# Side-chain requirements of a nanobody against an Smr domain

A phenylalanine on one helix was the most distinctive residue of the site examined here, on an Smr domain-containing protein from unclassified Nitrospirota. The site also took in a largely hydrophobic strand and an acidic helical turn. The binder was a nanobody, numbered sequentially along its chain. All structures and binding effects described below were computed, and none was measured.

Target sequence: MPEALEEVERFLDRATLSGFSSAMIIHGIGTGALKMAVTELLKDHPLVSALRPGKPEEGGPGVTVAELKT

Starting nanobody: QVQLVESGGGLVQAGGSLRLSCAASGRTFSIKLMGWFRQAPGKEREFVAAILWGSGVTYYADSVKGRFTISRDNAKNTVYLQMNSLKPEDTAVYYCAATVDEIILLFPEFMNYWGQGTQVTVSS

Folding the sequences together gives this model.
């Protein structure tokens, strides 16, 4: 697992304690491997209430937005 | 290795404008995103604006949308931050930052390289 994914997981703990309501993860389109890895990390994560793709102005399918439980 | 050098900071009256520059050197082909963060006295460093190197998609903090514009000059490996309609609340040290990582979050701990910082002071 890339070090960046480990850092994202540790960040989620700090982000919810700091009161952030969402986190935008920019991973690109490519083969879809990075999007899949991000999705698998986050889809059942206890601090994540929902996942959505980025809006067009956010970068579209190259972005995943995690909504965070407060 | 990537080195980042900022310029363009200074003192300006409220309502005024400044343009910051950040020149990248070294292994610039590895850069995935460049952007700007800022830190006001007694506060944590916060995201301001960023641009993806490949696609050119831009991102802005809500507090600066419509007032700040990030752009790049591909030939010079340089990004610019045009800051218009400046407010005293924009007073901070502005840092250029870059990441080479494939997975990017717009937070300070996810940036691999930092400039030295340039002071922007907006007087009322």
């Amino acid at each position: 697992m890339p070090e960046a994914l480990e850092e994202v997981e540790r960040f989620l703990d700090r982000a919810t304690l700091s009161g952030f309501s969402s986190a935008m993860i920019i991973h690109g389109i490519g083969t879809g491997a990075l999007k899949m890895a991000v999705t698998e990390l986050l889809k059942d994560h206890p601090l994540v209430s929902a996942l959505r793709p980025g809006k067009p102005e956010e970068g579209g399918p190259g972005v995943t937005v995690a909504e965070l439980k407060t | 290795q990537v080195q980042l050098v900022e310029s363009g900071g200074g003192l300006v009256q409220a309502g005024g404008s400044l343009r910051l520059s950040c020149a990248a050197s070294g292994r610039t082909f590895s850069i995935k995103l460049m952007g700007w963060f800022r830190q006001a006295p007694g506060k944590e460093r916060e995201f301001v604006a960023a641009i993806l190197w490949g696609s050119g998609v831009t991102y802005y903090a809500d507090s600066v949308k419509g007032r700040f514009t990030i752009s790049r000059d591909n030939a010079k490996n340089t990004v610019y931050l045009q800051m218009n309609s400046l407010k005293p609340e924009d007073t901070a040290v502005y840092y250029c930052a870059a990441t080479v990582d494939e997975i990017i979050l717009l937070f300070p701990e996810f940036m691999n390289y930092w400039g030295q910082g340039t002071q922007v002071t907006v007087s009322s």

In the starting model, the nanobody's CDR3 lay against target F11 and the strand residues I25 and I26, with a salt bridge from binder E109 to target R14. CDR2 reached target M24, I26 and E58. Each mutant was compared with the parent sequence, meaning the best design up to that point.

## 1. Position 104, leucine

The first replacement was I to L at position 104 of CDR3, where isoleucine rested against target I26 and shared a backbone hydrogen bond with it. The modelled interface deteriorated, and the starting design remained the parent. Leucine kept both interactions, while neighbouring contacts shifted. The contacts offered no clear explanation, although a β-branched residue may better support an extended backbone beside the target strand.

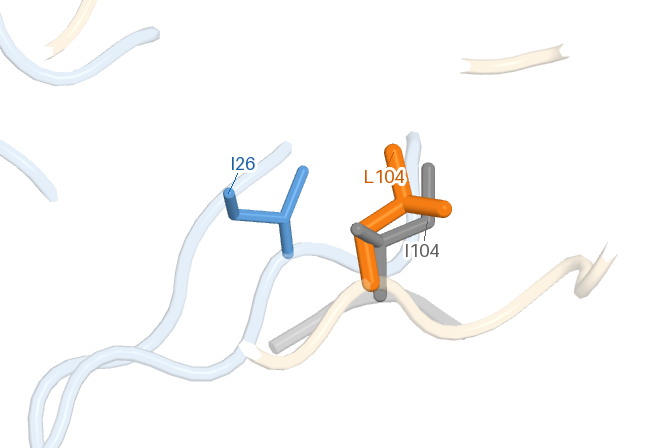
I to L at position 104 beside target I26, with the old side chain in gray, the new one in orange and target residues in blue. Each close-up shows one of several predicted models, with close polar atoms joined by dashes; the text follows the consensus of the predictions, so the two can differ.

## 2. Position 54, serine

G to S at position 54 altered a CDR2 residue that had no stable contact with the target. The replacement was predicted to be neutral and was not retained. Serine also stayed clear of the target, which probably explained the indifference.

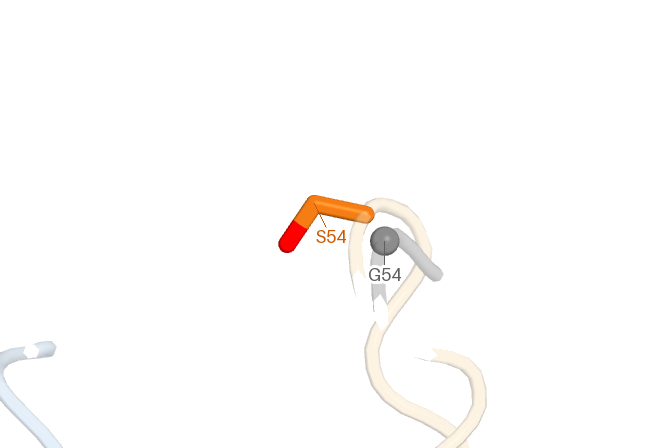
G to S at position 54, with no target residue near enough to be drawn.

## 3. Position 105, valine

In CDR3, L to V at position 105 shortened a side chain that touched target F11 and I25. The result was a predicted loss, and leucine was kept. Valine still met F11 but no longer reached I25, suggesting that leucine's length was needed to span helix and strand.

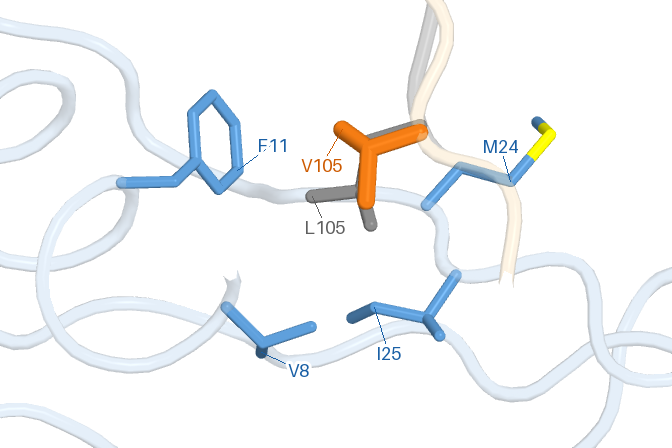
L to V at position 105, with target V8, F11, M24 and I25.

## 4. Position 110, leucine

F to L at position 110 removed a CDR3 ring that lay along target E7, V8 and F11. This mutant was predicted to be strongly deleterious and was discarded. Leucine made no lasting target contact, and binder E102 lost touch with target L34. Hydrophobicity alone seemed insufficient here, the helix apparently requiring the reach and flat face of the ring.

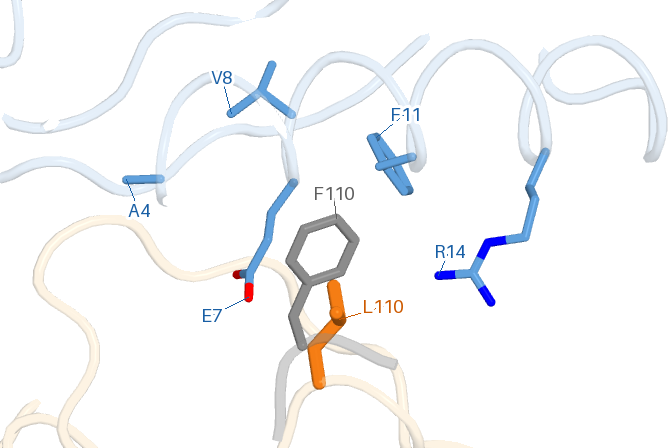
F to L at position 110, with target A4, E7, V8, F11 and R14.

## 5. Position 106, tryptophan

L to W at position 106 enlarged a CDR3 residue that leaned on target I26. The modelled interface deteriorated, so the parent sequence stood. Tryptophan nevertheless kept I26, added F11 and M24, and hydrogen-bonded to the M24 backbone, while binder E44 gained a salt bridge to target R14. These additions did not account for the loss. The bulky ring may have disturbed the loop, since binder I103 left target L5 and binder F110 left target V8.

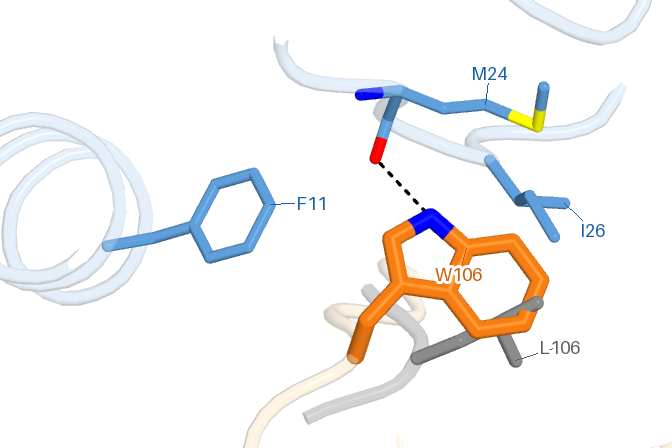
L to W at position 106, with target F11, M24 and I26.

## 6. Position 104, serine

I to S at position 104 placed a small polar residue where isoleucine had met target I26 through both side chain and backbone. A predicted loss followed, and serine was not adopted. The backbone hydrogen bond survived and binder I103 reached target H27, but the side-chain contact with I26 disappeared. Nonpolar packing therefore seemed to contribute alongside backbone pairing.

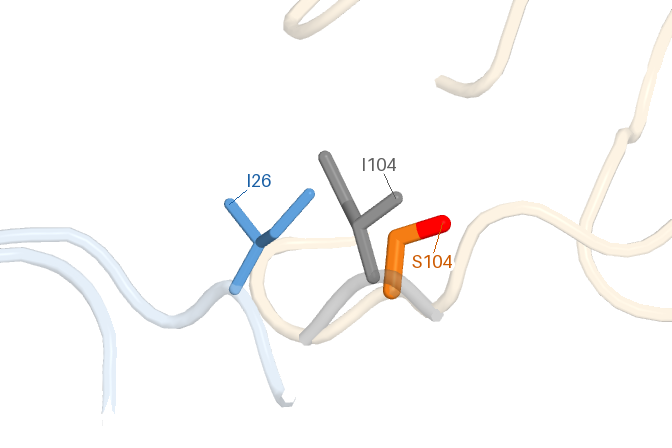
I to S at position 104, with target I26.

## 7. Position 106, glutamate

L to E at position 106 introduced a charge in place of the leucine against target I26. The predicted loss was large, and the parent was unchanged. No reliable binding arrangement emerged, plausibly because a carboxylate is costly to strip of water against a hydrophobic strand.

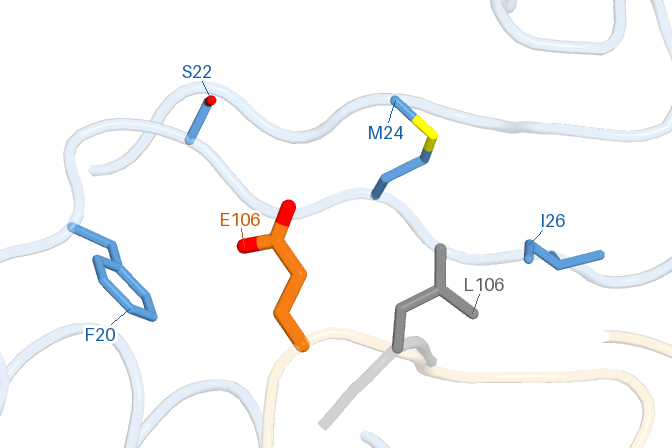
L to E at position 106, with target F20, S22, M24 and I26.

## 8. Position 104, proline

I to P at position 104 altered the backbone as well as the side chain, both of which had engaged target I26. The modelled interface deteriorated sharply, and the mutant was set aside. The nanobody could not be placed with confidence. Proline lacks an amide hydrogen and restricts the backbone, so it probably disrupted pairing with the strand.

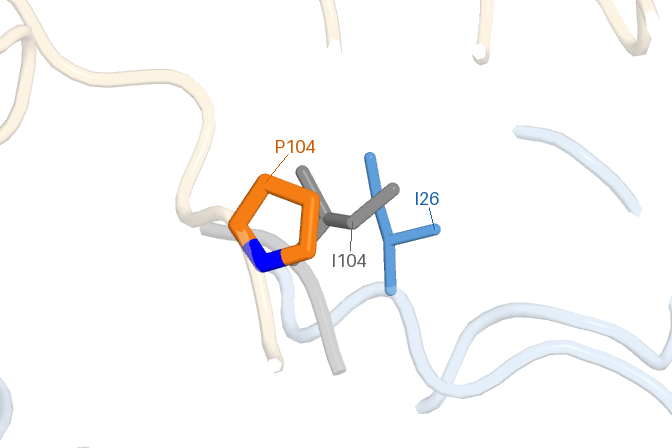
I to P at position 104, with target I26.

## 9. Positions 59, 104 and 110

This mutant combined Y to G at position 59, I to L at position 104 and F to V at position 110. In CDR2, Y59 had touched target M24, I26 and E58 and hydrogen-bonded to the E58 backbone; I104 had paired with I26, and F110 had covered E7, V8 and F11. The combination was predicted to be severely deleterious and was dropped. It yielded no dependable pose. Removing both aromatic rings was a plausible cause, but their effects could not be separated from that of L104, already unfavourable alone.

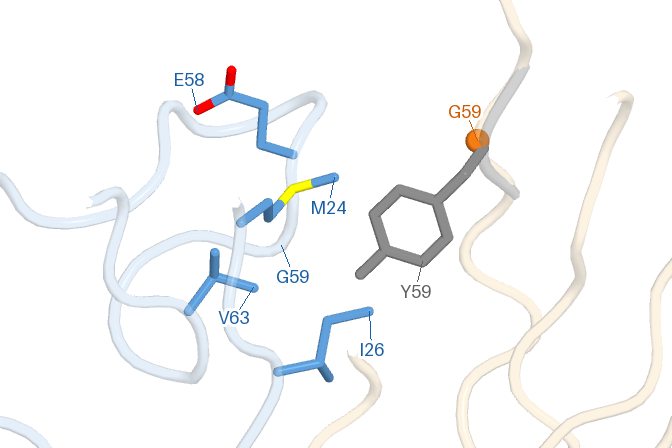
Y to G at position 59, with the mutant overlaid on the parent's pose near target M24, I26, E58, G59 and V63.

## 10. Positions 59, 104 and 107

Y to R at position 59 accompanied I to L at position 104 and F to V at position 107. Besides the contacts of Y59 and I104 around target I26, this affected a CDR3 ring touching target F11 and F20. A large predicted loss left the parent in place. The binding mode was unresolved. Arginine might have suited M24 and I26 poorly despite the nearby E58, and valine might have been too short, but neither was isolated.

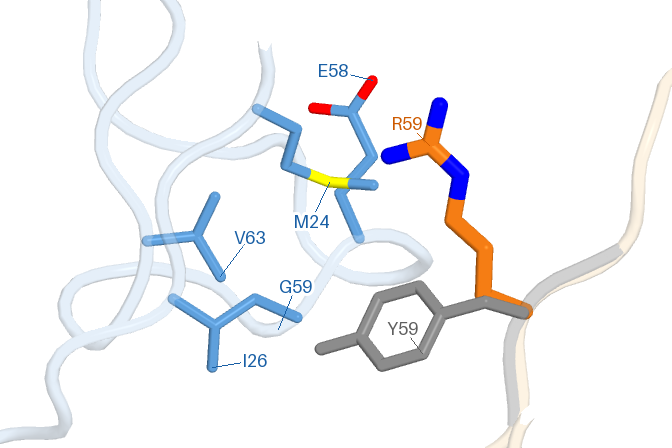
Y to R at position 59, with the mutant overlaid on the parent's pose near target M24, I26, E58, G59 and V63.

## 11. Position 59, phenylalanine

Y to F at position 59 removed the hydroxyl from the residue that touched target M24 and I26 and hydrogen-bonded to the E58 backbone. The modelled interface improved, and this mutant became the parent sequence. Phenylalanine gave up the hydrogen bond but kept the packing and added target V63, suggesting that the ring mattered more than the hydroxyl. Elsewhere, binder E44 formed a salt bridge with target R14 and several CDR3 contacts shifted, which may also have contributed.

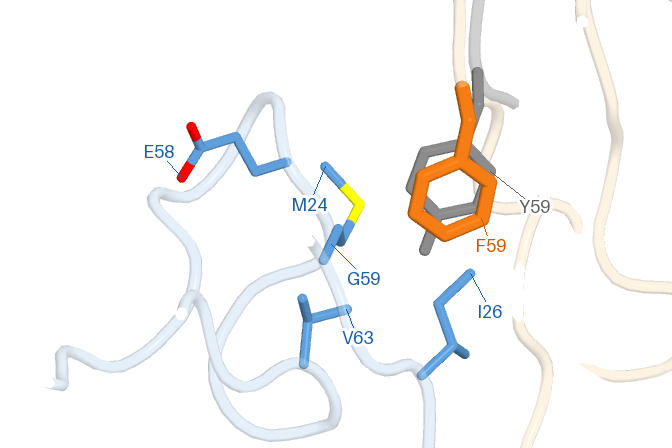
Y to F at position 59, with target M24, I26, E58, G59 and V63.

## 12. Positions 59, 102 and 105

F to W at position 59 was made with E to G at position 102 and L to R at position 105. F59 had contacted target M24, I26, E58 and V63, while E102 in CDR3 only grazed I26, H27 and L34. L105 had sat among E7, V8, F11 and I25. The predicted loss was severe, and the F59 parent was retained. No credible complex was obtained. Burying arginine at position 105 was a likely liability, though a bulkier ring or a more flexible loop could have shared responsibility.

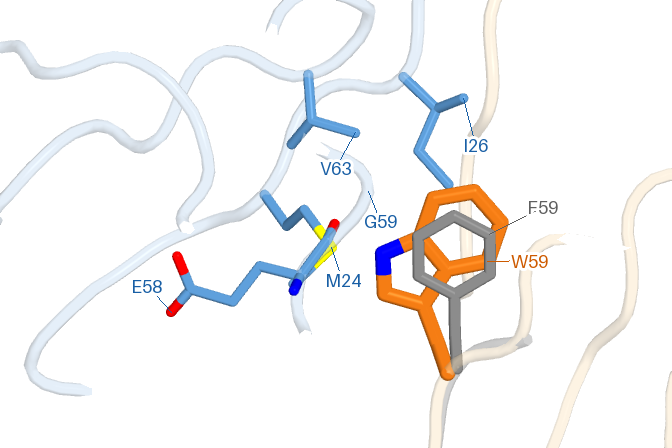
F to W at position 59, with the mutant overlaid on the parent's pose near target M24, I26, E58, G59 and V63.

## 13. Positions 52, 105 and 106

L to F was introduced at each of positions 52, 105 and 106. L52 in CDR2 and L106 had both touched target I26, and L105 had met E7, V8, F11 and I25. The modelled interface deteriorated greatly, and all three leucines were kept. The rings touched the same residues as before, and binder D101 moved away from the like charge of target E7, so the contacts left the loss unexplained. Collective crowding was one possibility.

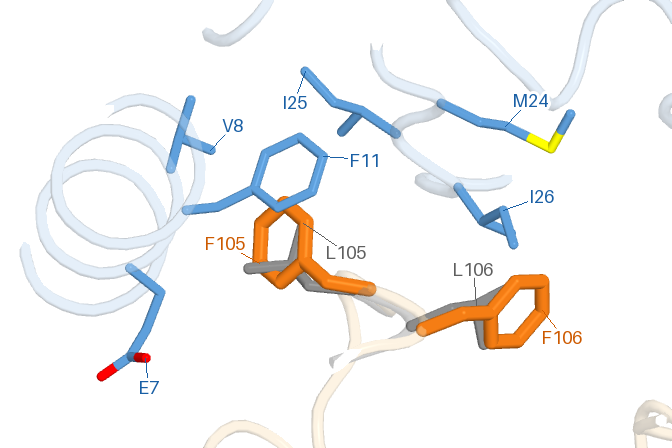
L to F at positions 105 and 106, with target E7, V8, F11, M24, I25 and I26.

## 14. Positions 52, 59 and 107

The replacements were L to K at position 52, F to I at position 59 and F to V at position 107. L52 and F59 had both met target I26, and F107 in this parent touched F11, R14, A15 and F20. Together they were predicted to be highly deleterious, and none was carried forward. The pose became uncertain, perhaps because a charge arrived beside I26 while two hydrophobic side chains shrank.

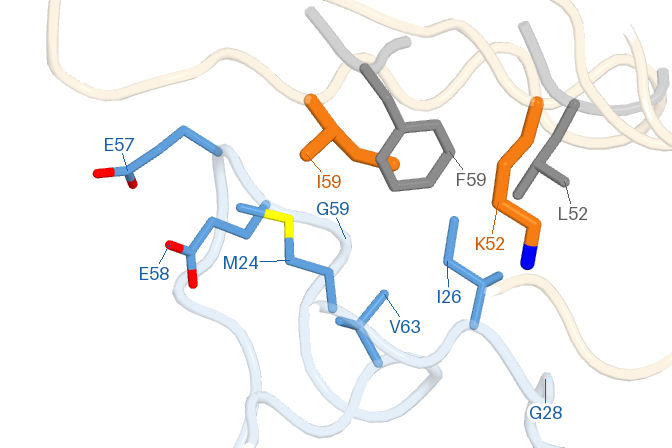
F to I at position 59 and L to K at position 52, with target M24, I26, G28, E57, E58, G59 and V63.

## 15. Positions 57, 106 and 107

V to P at position 57 was combined with L to V at position 106 and F to D at position 107. V57 in CDR2 had just brushed target G59, L106 had met I26, and F107 had lain against F11, R14, A15 and F20. A large predicted loss again left the parent standing. No trustworthy pose was found. Aspartate seemed ill suited to the aromatic surface even with R14 nearby, although the other replacements could not be excluded.

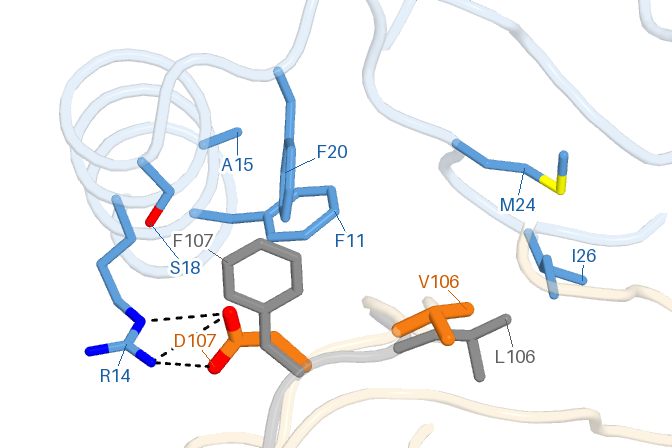
F to D at position 107 and L to V at position 106, with target F11, R14, A15, S18, F20, M24 and I26.

## 16. Position 107, methionine

F to M at position 107 exchanged the ring against target F11, R14, A15 and F20 for a flexible chain. The replacement was predicted to be beneficial and joined F59 in the parent sequence. Methionine touched the same residues and may have conformed to them more easily. Binder I103 gained target V8 and binder D101 drew away from target E7, while the salt bridge from binder E44 was lost.

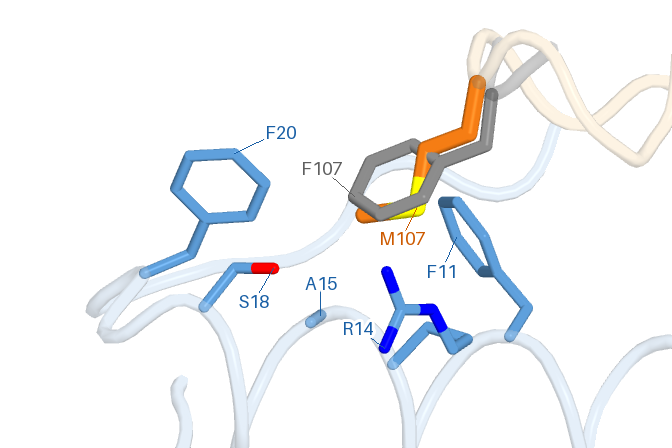
F to M at position 107, with target F11, R14, A15, S18 and F20.

## 17. Positions 57, 59 and 99

This mutant carried V to Q at position 57, F to Y at position 59 and T to D at position 99. V57 had only skimmed target G59, F59 had touched M24, I26, E58 and V63, and T99 in CDR3 had no stable target contact. The outcome was a predicted gain, and all three were carried forward. Glutamine hydrogen-bonded to the target E57 backbone and lay against E58 and G59. Tyrosine recovered its bond to the E58 backbone but lost V63. D99 made no lasting contact, and binder D101 again approached target E7. Because tyrosine had earlier fared worse than phenylalanine, Q57 was an attractive explanation, but no mutant isolated it.

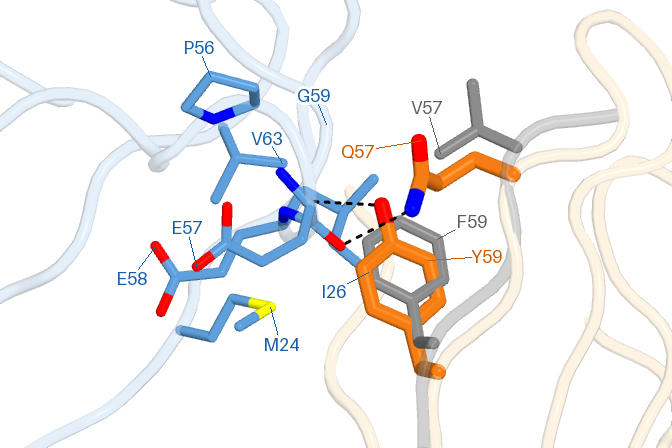
F to Y at position 59 and V to Q at position 57, with target M24, I26, P56, E57, E58, G59 and V63.

## The resulting design

The last mutant was the best overall, with a confidently modelled interface and a large predicted gain over the start. It differed from the starting nanobody by Q57, D99 and M107.

Final nanobody: QVQLVESGGGLVQAGGSLRLSCAASGRTFSIKLMGWFRQAPGKEREFVAAILWGSGQTYYADSVKGRFTISRDNAKNTVYLQMNSLKPEDTAVYYCAADVDEIILLMPEFMNYWGQGTQVTVSS

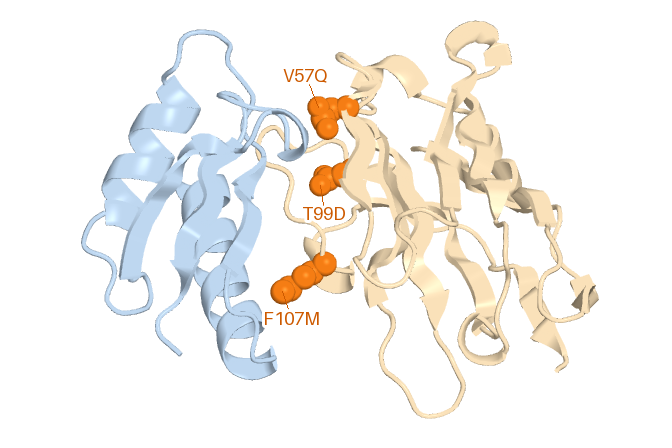
The final complex, with the target in pale blue, the binder in pale orange and side chains differing from the start as orange spheres.

## What the target required

The predictions favoured hydrophobic side chains of well-matched size around target F11 and I26. Along the strand, they preferred binder I104, with its backbone hydrogen bond, and L106. Around F11, they preferred leucine at position 105 to reach I25, methionine at 107 beside F20, and phenylalanine at 110. Phenylalanine or tyrosine served at position 59, and Q57 accompanied the best result, bonding to the acidic turn. Binder L52, I103 and E109 kept target contacts in the final design but were never tested alone.

The predictions disfavoured proline at position 104, shorter side chains at 104, 105 and 110, and glutamate or tryptophan at 106. Other charges on the hydrophobic surface appeared only in combined mutants, all with large predicted losses. Additional contacts did not by themselves ensure a predicted gain.